The target is a nonstructural protein, or possibly one domain of it. The site lies where a helix meets a short strand and the tail end of the chain, and it mixes hydrophobic and charged side chains.

Target sequence: MKFQIYAIRDIHTGFMSPTVDQNDACAMRNFAHAVRNPSSLMNSHTADYQLFQLGTYDVDTGEIVPCVPRLVVAGSSLEV

The binder is an antibody Fv with a heavy chain (HC) and a light chain (LC), each numbered sequentially. Residues without a chain label belong to the target.

Starting design: VH: EVQLQQSGPELVQPGASVKISCKTSGYDFTKHYLHWVKQSHGKSLEWIGGIFAGFDETSYKQSFKDKATLTVDKSSSTAYMELNSLTSEDSAVYYCATNRLAYWGQGTLVTVSA VL: DILLTQSPAILSVSPGERVSFSCRASQSVYKNLHWFQQRINGSPRLLIEYASTLASGIPSRFSGSGSGTDFTLTINSVESEDIADYYCQQRGSSPRTFGSGTKLEIK

Co-folded model of the target and the binder:
């Protein structure tokens, strides 16, 4: 079974630690939660953060296949 | 090119409901909030709510929670807003707009007759 | 809800004059403050994002400044096509809110 590798990019400092989610919808929902956290710098500076897909992860074999980083959604697109 | 095309004007009686459509094109409908905004005659803009088709989330301003219902049809990239139990206070122009409000529909005039 | 107070309600100026619009937030929105223009019978048009970033296609005579609670939109040389209502909007805290607007009139 293949999962996707995602990371949040701070446009000023670069990519944050990667995470694994099943698909874009799950990753976007988790990113939206982070953007809405009032204790987070992402909440006050939403335009500085972007969610990228970096590759795939096979949970059965442990294989990681990188891709050209793909913009999934901008933090500003998730403001309510 | 991003386009938001709204349904035409509505003249309705008090107590009725109305459903306004907003057909989008030129962008990925599942990657952005779509917002609805009310503008009463001679008054400022008021955010009603937003919907994110990418993970089926709706958010409403508290004063509109019992007034408005937001839905989407992903296959046609169309958003809908239903307004219920209409009163004269609901007479306004209603806009749909993208999440940064960079692109707006042309507006839908709703007139609730006395 | 964050209240945005725009002043004055009406600005009346001559062509070529510099004009400034004020927007004050009831609490800090950092830089998440945006400006819109609405001409008569038109939809709102985004002018400035994030306090100072000029939106695509907007003439350079428009500029924005401020952070926190006090924000200013400036037109450095008003033209007749700038007759419109101007609104500020914040997205720093849900629900997003708009100011009451300032009408620009040209003498």
């Amino acid at each position: 079974m293949k999962f996707q590798i995602y990371a949040i990019r701070d446009i000023h400092t670069g990519f944050m630690s990667p995470t694994v989610d099943q698909n874009d919808a799950c990753a976007m929902r988790n990113f939206a939660h982070a953007v809405r956290n009032p204790s987070s710098l992402m909440n006050s500076h939403t335009a500085d953060y972007q969610l990228f897909q970096l590759g795939t992860y096979d949970v059965d074999t442990g294989e990681i296949v990188p891709c050209v980083p793909r913009l999934v959604v901008a933090g500003s697109s998730l403001e309510v | 090119e991003v386009q938001l095309q709204q349904s035409g004007p509505e003249l309705v009686q008090p107590g009725a409901s109305v459903k306004i459509s907003c057909k989008t094109s030129g962008y990925d409908f599942t990657k952005h909030y779509l917002h609805w905004v009310k503008q009463s005659h001679g008054k400022s803009l008021e955010w009603i709510g937003g919907i994110f088709a990418g993970f089926d989330e709706t958010s409403y301003k508290q004063s509109f929670k019992d007034k408005a219902t937001l839905t989407v049809d992903k296959s046609s990239s169309t958003a809908y807003m239903e307004l219920n139990s209409l009163t004269s206070e609901d007479s306004a122009v209603y806009y749909c707009a993208t999440n940064r409000l960079a692109y707006w529909g042309q507006g839908t005039l709703v007139t609730v007759s006395a | 809800d964050i209240l945005l107070t725009q002043s004055p309600a009406i600005l009346s100026v001559s062509p070529g004059e510099r004009v400034s619009f004020s927007c004050r937030a009831s609490q800090s929105v950092y830089k998440n403050l945006h400006w819109f223009q609405q001409r008569i019978n038109g939809s709102p048009r985004l002018l400035i994002e994030y306090a100072s970033t000029l939106a695509s296609g907007i003439p350079s005579r428009f500029s924005g400044s401020g952070s926190g609670t006090d924000f200013t939109l400036t037109i450095n040389s008003v033209e007749s096509e700038d007759i419109a209502d101007y609104y500020c909007q914040q997205r720093g805290s849900s629900p997003r809110t708009f100011g009451s607007g300032t009408k620009l009139e040209i003498k």

Each trial mutates the current lead, the best design so far, and is compared with it. Plausible as they may look, all the structures and binding effects here are computed predictions, not measurements.

## Trial 1: HC 55

HC Phe55Tyr ranks worse than the starting design. In CDR-H2, the phenylalanine lies against Met28, Arg29 and Ala32 on the target's helix. Tyrosine adds only a hydroxyl, which may be awkward to fit or bury there, though the mutant's placement is too uncertain to tell.

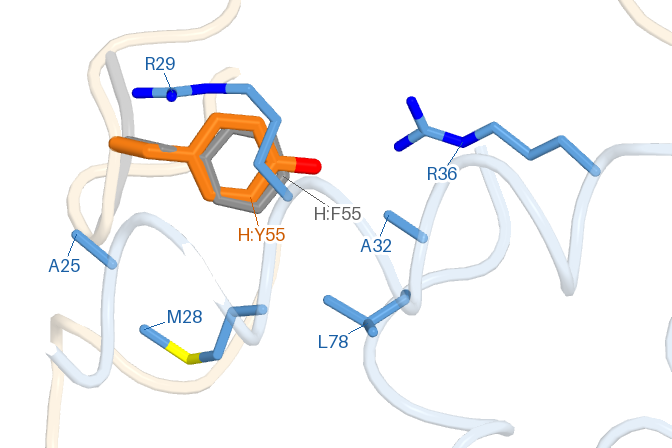
HC Phe55Tyr near Met28, Arg29 and Ala32, with the old side chain gray, the new one orange and target residues blue. These views use one predicted model apiece and draw its polar contacts as dashes; the discussion ignores those that don't recur across predictions.

## Trial 2: HC 35 and 54

With HC His35Gly/Gly54Pro, the modelled interaction gets weaker. HC His35 in CDR-H1 rests against Val80, while HC Gly54 grazes Ala25 and Met28. No reliable pose emerges, and either the lost histidine packing or a stiffened CDR-H2 could be responsible.

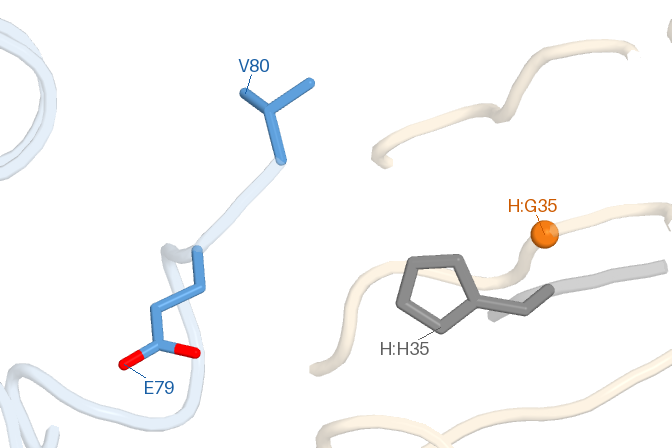
HC His35Gly with Glu79 and Val80.

## Trial 3: HC 59 and LC 30

HC Ser59Gly/LC Tyr30Arg ranks about level with the current lead. HC 59 only brushes Val80 either way. The CDR-L1 tyrosine's contact with Ser44 disappears, and arginine finds no lasting partner. Elsewhere, the hydrogen bond from HC His32 to Ser77 goes, as does packing by HC His35 and LC Tyr50, suggesting that the interface has some slack.

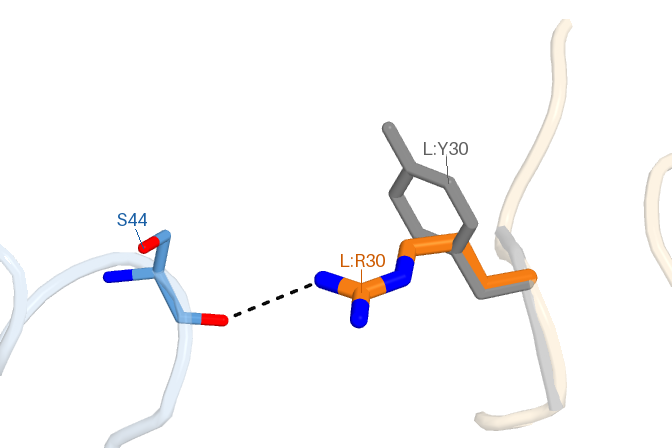
LC Tyr30Arg beside Ser44, with the old binder overlaid on the new pose.

## Trial 4: HC 33 and 55, LC 92 and 94

The combination HC Tyr33Leu/Phe55His with LC Gly92Pro/Ser94Ile ranks worse. HC Tyr33 in CDR-H1 hydrogen-bonds to Arg36, pairs backbones with Ser77, and leans on Leu78 and Val80. Leucine removes its ring and hydroxyl, while histidine puts a more polar ring against the helix. The original CDR-L3 residues only skim Asn43 and Val80. The model cannot place this variant with confidence, and no single mutation can be blamed.

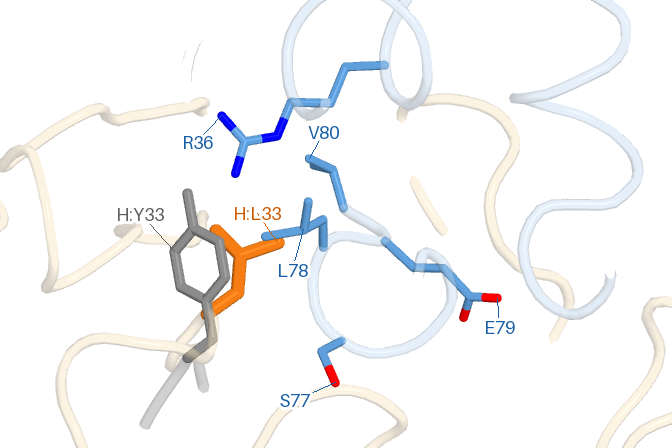
HC Tyr33Leu with Arg36 and the stretch from Ser77 to Val80.

## Trial 5: LC 94

LC Ser94Leu makes the modelled interaction stronger and becomes the current lead. Where serine hardly reached Val80, leucine sits against it, probably helping to shield the valine from water. HC Ser59 now also meets Val80, and HC Tyr33 meets Glu79. The gain comes even though HC His32 and HC Asn99 loosen from Ser77 and LC Tyr30 leaves Ser44.

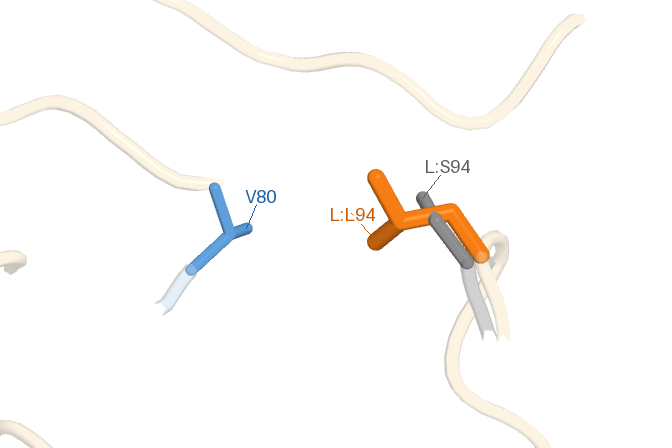
LC Ser94Leu next to Val80, with the old binder overlaid on the new pose.

## Trial 6: HC 33 and LC 94

HC Tyr33Val/LC Leu94Glu ranks far worse. Valine is probably too short to replace the tyrosine along Leu78, Glu79 and Val80, and its side chain cannot hydrogen-bond to Arg36. Glutamate brings a charge to the spot where leucine covered Val80. Both are plausible liabilities, but there is no dependable structure to inspect.

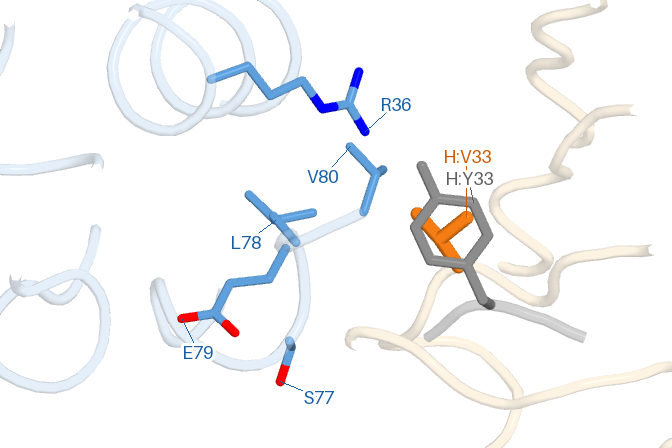
HC Tyr33Val alongside Arg36, Leu78, Glu79 and Val80.

## Trial 7: HC 31 and 55

After HC Lys31Arg/Phe55Glu, the modelled interaction is much weaker. The CDR-H1 lysine touches Met28 and hydrogen-bonds to the Val72 backbone, but sits near the like-charged Arg70. Arginine keeps that charge. Glutamate at HC 55 might seem a match for Arg29, yet it gives up the ring covering Met28 and Ala32. That loss is a plausible cause, although the binding geometry is unresolved.

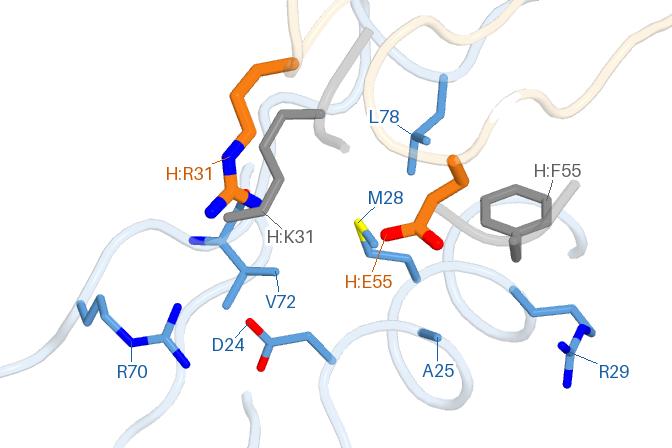
HC Lys31Arg/Phe55Glu with Met28, Arg29, Arg70 and Val72.

## Trial 8: HC 33

HC Tyr33Trp leaves the ranking essentially unchanged. Tryptophan preserves the packing along Leu78, Glu79 and Val80, and trades the hydrogen bond to Arg36 for one to the Leu78 backbone. The exchange appears to be even, and the current lead keeps its tyrosine.

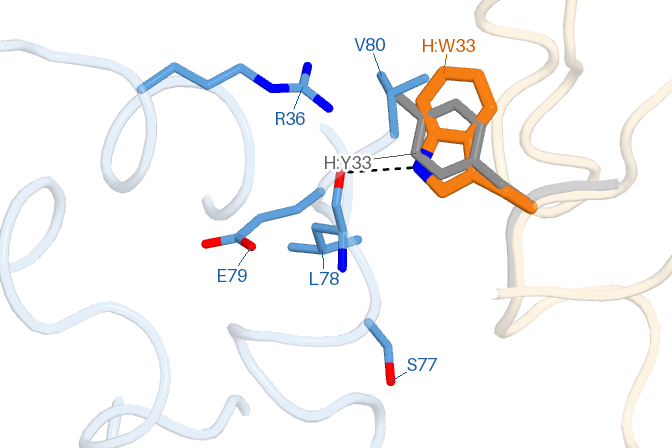
HC Tyr33Trp beside Arg36, Leu78, Glu79 and Val80.

## Trial 9: HC 53 and 99, LC 55 and 92

Together, HC Ala53Pro/Asn99Asp and LC Ala55Lys/Gly92Tyr rank much the same as the current lead. Of these positions, only HC 99 in CDR-H3 reached the target, faintly, at Ser77 and Glu79, and aspartate loses even that. HC Lys31 picks up Val73 and LC Tyr50 hydrogen-bonds to Glu79, while HC Ser59 slips off Val80, to no net benefit.

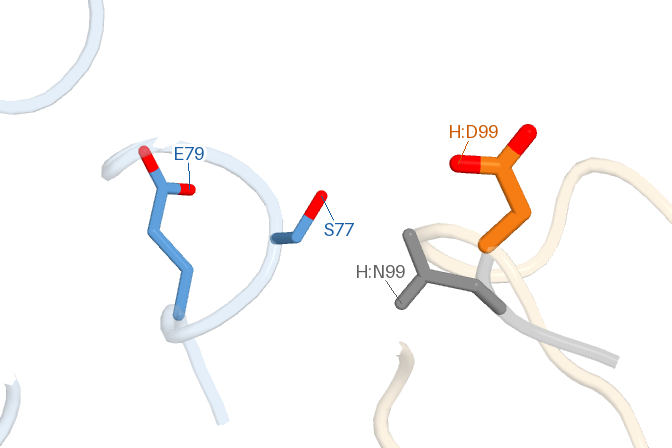
HC Asn99Asp near Ser77 and Glu79.

## Trial 10: HC 33, 55 and 57, LC 50

The ranking gets far worse with HC Tyr33Phe/Phe55Met/Glu57Gly and LC Tyr50Phe. These remove both the tyrosine's hydrogen bond to Arg36 and the salt bridge that HC Glu57 in CDR-H2 makes with it. The ring on the helix also becomes a flexible chain, while LC 50 had only a glancing contact with Glu79. Leaving Arg36 unpartnered may be costly, but the pose is uncertain and the effects cannot be separated.

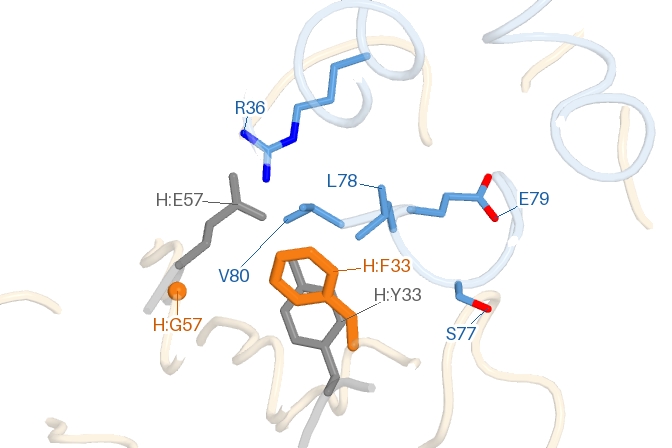
HC Tyr33Phe/Glu57Gly with Arg36 and Ser77 through Val80.

## Trial 11: HC 31 and LC 30

HC Lys31Ser/LC Tyr30Gly ranks better, and both mutations are carried forward. Serine gives up the lysine's contacts with Met28 and Val72 and settles against Val73, which HC Phe52 now reaches too. It also removes the positive charge near Arg70, so relief of repulsion is a reasonable explanation. LC 30 has no stable target contact before or after, but an indirect contribution cannot be excluded.

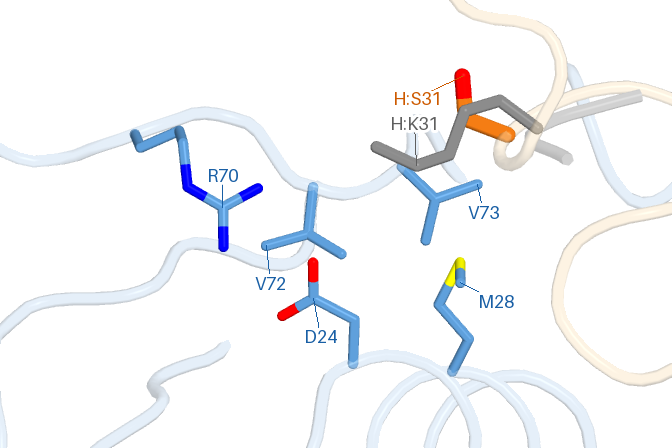
HC Lys31Ser among Met28, Arg70, Val72 and Val73.

## Trial 12: HC 33 and 55

With HC Tyr33Phe/Phe55Glu, the modelled interaction gets far weaker. HC 33 loses the hydroxyl that bonded to Arg36, and HC 55 loses the ring spanning Ala25, Met28, Arg29 and Ala32. No trustworthy pose remains. The glutamate is shared with trial 7, which strengthens the suspicion that this patch of helix needs a hydrophobic partner.

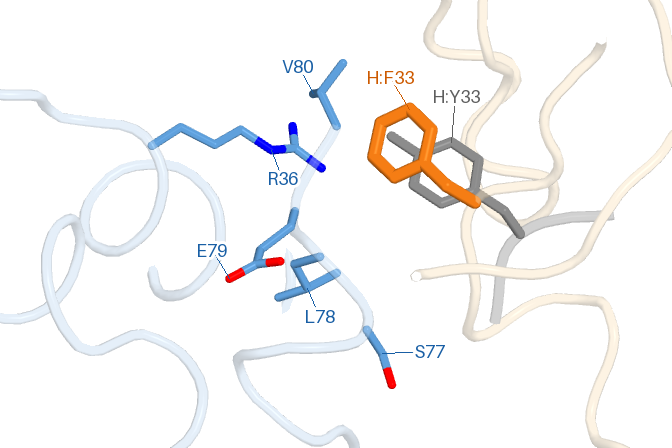
HC Tyr33Phe next to Arg36, Leu78, Glu79 and Val80.

## Trial 13: HC 33

Tried on the updated lead, HC Tyr33Trp ranks about the same. As in trial 8, the larger ring covers Leu78 through Val80 and donates its hydrogen bond to the Leu78 backbone in place of tyrosine's link to Arg36. The mutation is not kept.

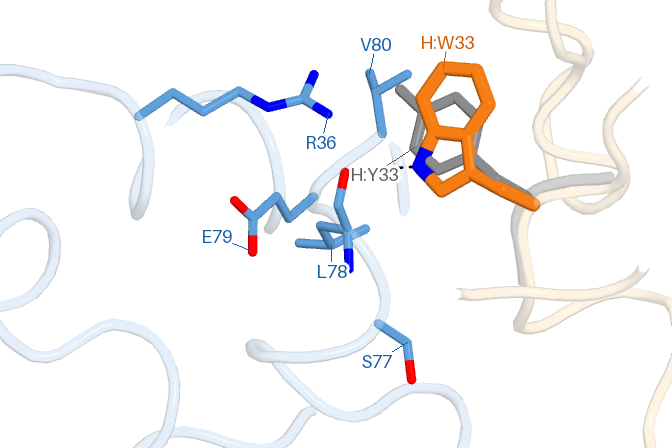
HC Tyr33Trp with Arg36 and the Ser77 to Val80 segment.

## Trial 14: HC 33 and 59

HC Tyr33Trp/Ser59Thr makes no real difference to the ranking. Tryptophan repeats its switch of hydrogen-bond partner, and HC Phe52 drops away from Val73. Threonine in CDR-H2 touches Val80 just as serine did, so its extra methyl group seems to offer little.

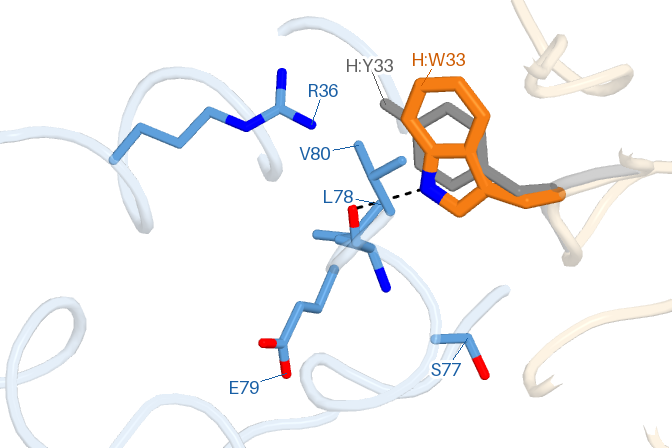
HC Tyr33Trp near Arg36, Ser77, Leu78, Glu79 and Val80.

## Trial 15: HC 34

The modelled interaction holds steady with HC Leu34Met. Neither version of this CDR-H1 residue engages the target. LC Asn32 and LC Tyr50 gain hydrogen bonds to Glu79, and LC Arg96 packs against Val80. Meanwhile HC His35 and HC Ser59 lose Val80, and HC Phe52 loses Val73, so the shifts may simply cancel.

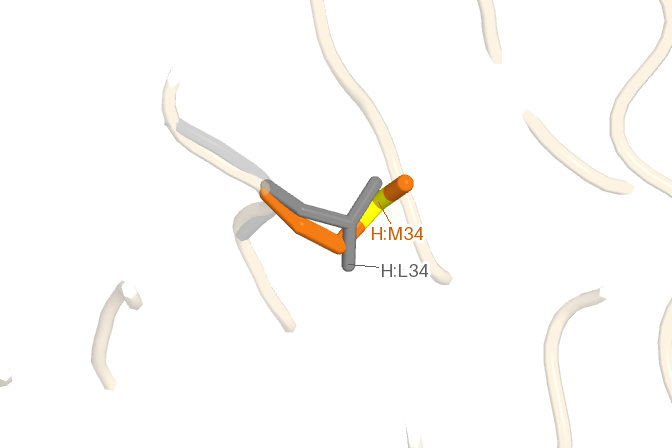
HC Leu34Met, with no target residue close enough to draw.

## Trial 16: LC 55

On its own, LC Ala55Lys ranks on a par with the current lead. This CDR-L2 position makes no consistent contact as alanine or lysine, so the added charge presumably has nothing on the target to act on.

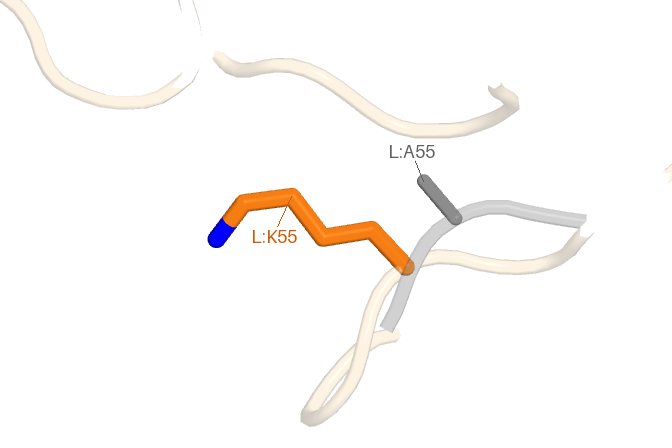
LC Ala55Lys, with no target residue near enough to show.

## Trial 17: HC 33 and 59

HC Tyr33Phe/Ser59Arg ranks neither better nor worse. Phenylalanine keeps the packing on Leu78 through Val80 without any hydrogen bond. Arginine still touches Val80, though it brings a like charge close to Arg36. The tyrosine hydroxyl therefore looks dispensable, which points toward the other mutations as the main trouble in trials 10 and 12.

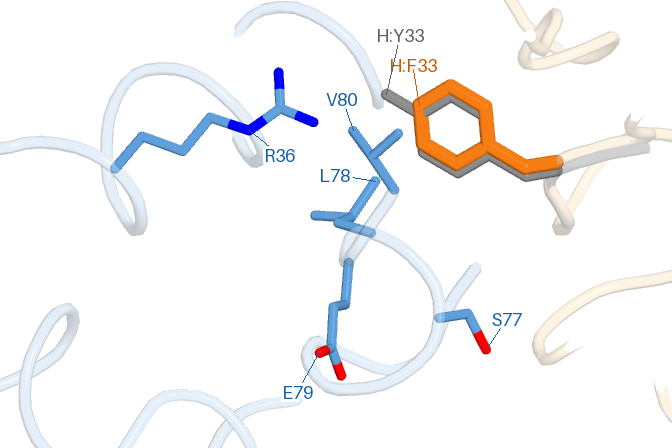
HC Tyr33Phe alongside Arg36 and Ser77 through Val80.

## Trial 18: HC 33, 53 and 101, LC 91

With HC Tyr33Trp/Ala53Pro/Leu101Phe and LC Arg91Gln, the modelled interaction gets stronger, and the whole set is kept. In CDR-L3, LC Arg91 had formed a salt bridge with Glu79. Glutamine instead hydrogen-bonds to the Val80 backbone, and LC Arg96 takes over the salt bridge. Tryptophan again trades Arg36 for the Leu78 backbone, and HC Phe52 leaves Val73.

HC 53 and HC 101 stay clear of the target, though they could shape their loops. Since tryptophan alone was neutral, the rearranged CDR-L3 contacts are an appealing explanation, but no variant isolates them.

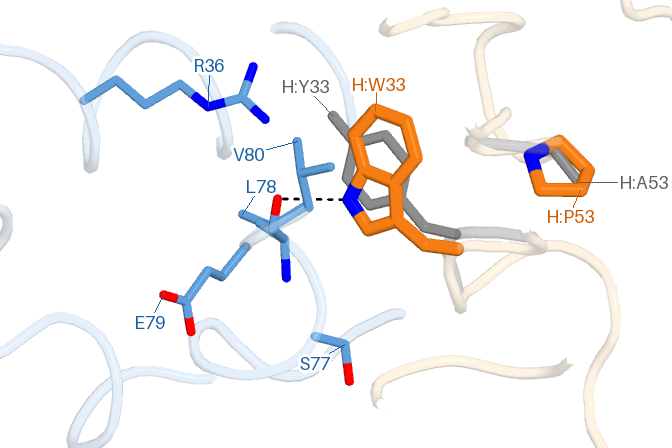
HC Tyr33Trp/Ala53Pro with Arg36, Leu78, Glu79 and Val80.

## The resulting design

The best design overall comes from trial 18. It carries HC Lys31Ser/Tyr33Trp/Ala53Pro/Leu101Phe and LC Tyr30Gly/Arg91Gln/Ser94Leu, ranks far better than the start, and has a confidently predicted interface.

Final design: VH: EVQLQQSGPELVQPGASVKISCKTSGYDFTSHWLHWVKQSHGKSLEWIGGIFPGFDETSYKQSFKDKATLTVDKSSSTAYMELNSLTSEDSAVYYCATNRFAYWGQGTLVTVSA VL: DILLTQSPAILSVSPGERVSFSCRASQSVGKNLHWFQQRINGSPRLLIEYASTLASGIPSRFSGSGSGTDFTLTINSVESEDIADYYCQQQGSLPRTFGSGTKLEIK

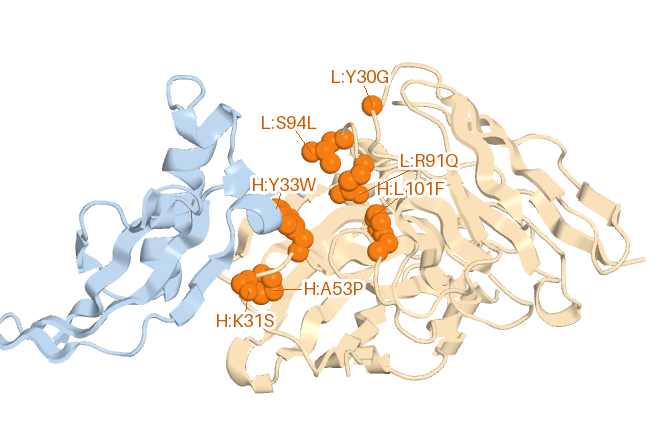
The final complex, with the target pale blue, the binder pale orange and side chains that differ from the start as orange spheres.

## What this target wants

The predictions favor a binder that encloses Val80. HC Trp33, HC His35, HC Ser59 and framework HC Trp47 all meet it, as does LC Leu94, the only mutation shown to help by itself. LC Gln91 and LC Arg96 hydrogen-bond to its backbone, and the arginine also pairs with Glu79.

They also favor an aromatic ring at HC 33, where tyrosine, tryptophan and phenylalanine are all tolerated. On the helix, the models keep HC Phe52 against Met28, HC Phe55 across Met28, Arg29 and Ala32, and the acidic HC Glu57 opposite Arg36. Every variant that replaced HC Phe55 ranked worse, although only tyrosine was tried alone. Near Arg70, a small neutral residue at HC 31 appears preferable to a positive one.

The choices to avoid, judging mostly from combined mutations, are aliphatic side chains at HC 33, an acid at HC 55 or LC 94, and glycine in place of HC His35 or HC Glu57.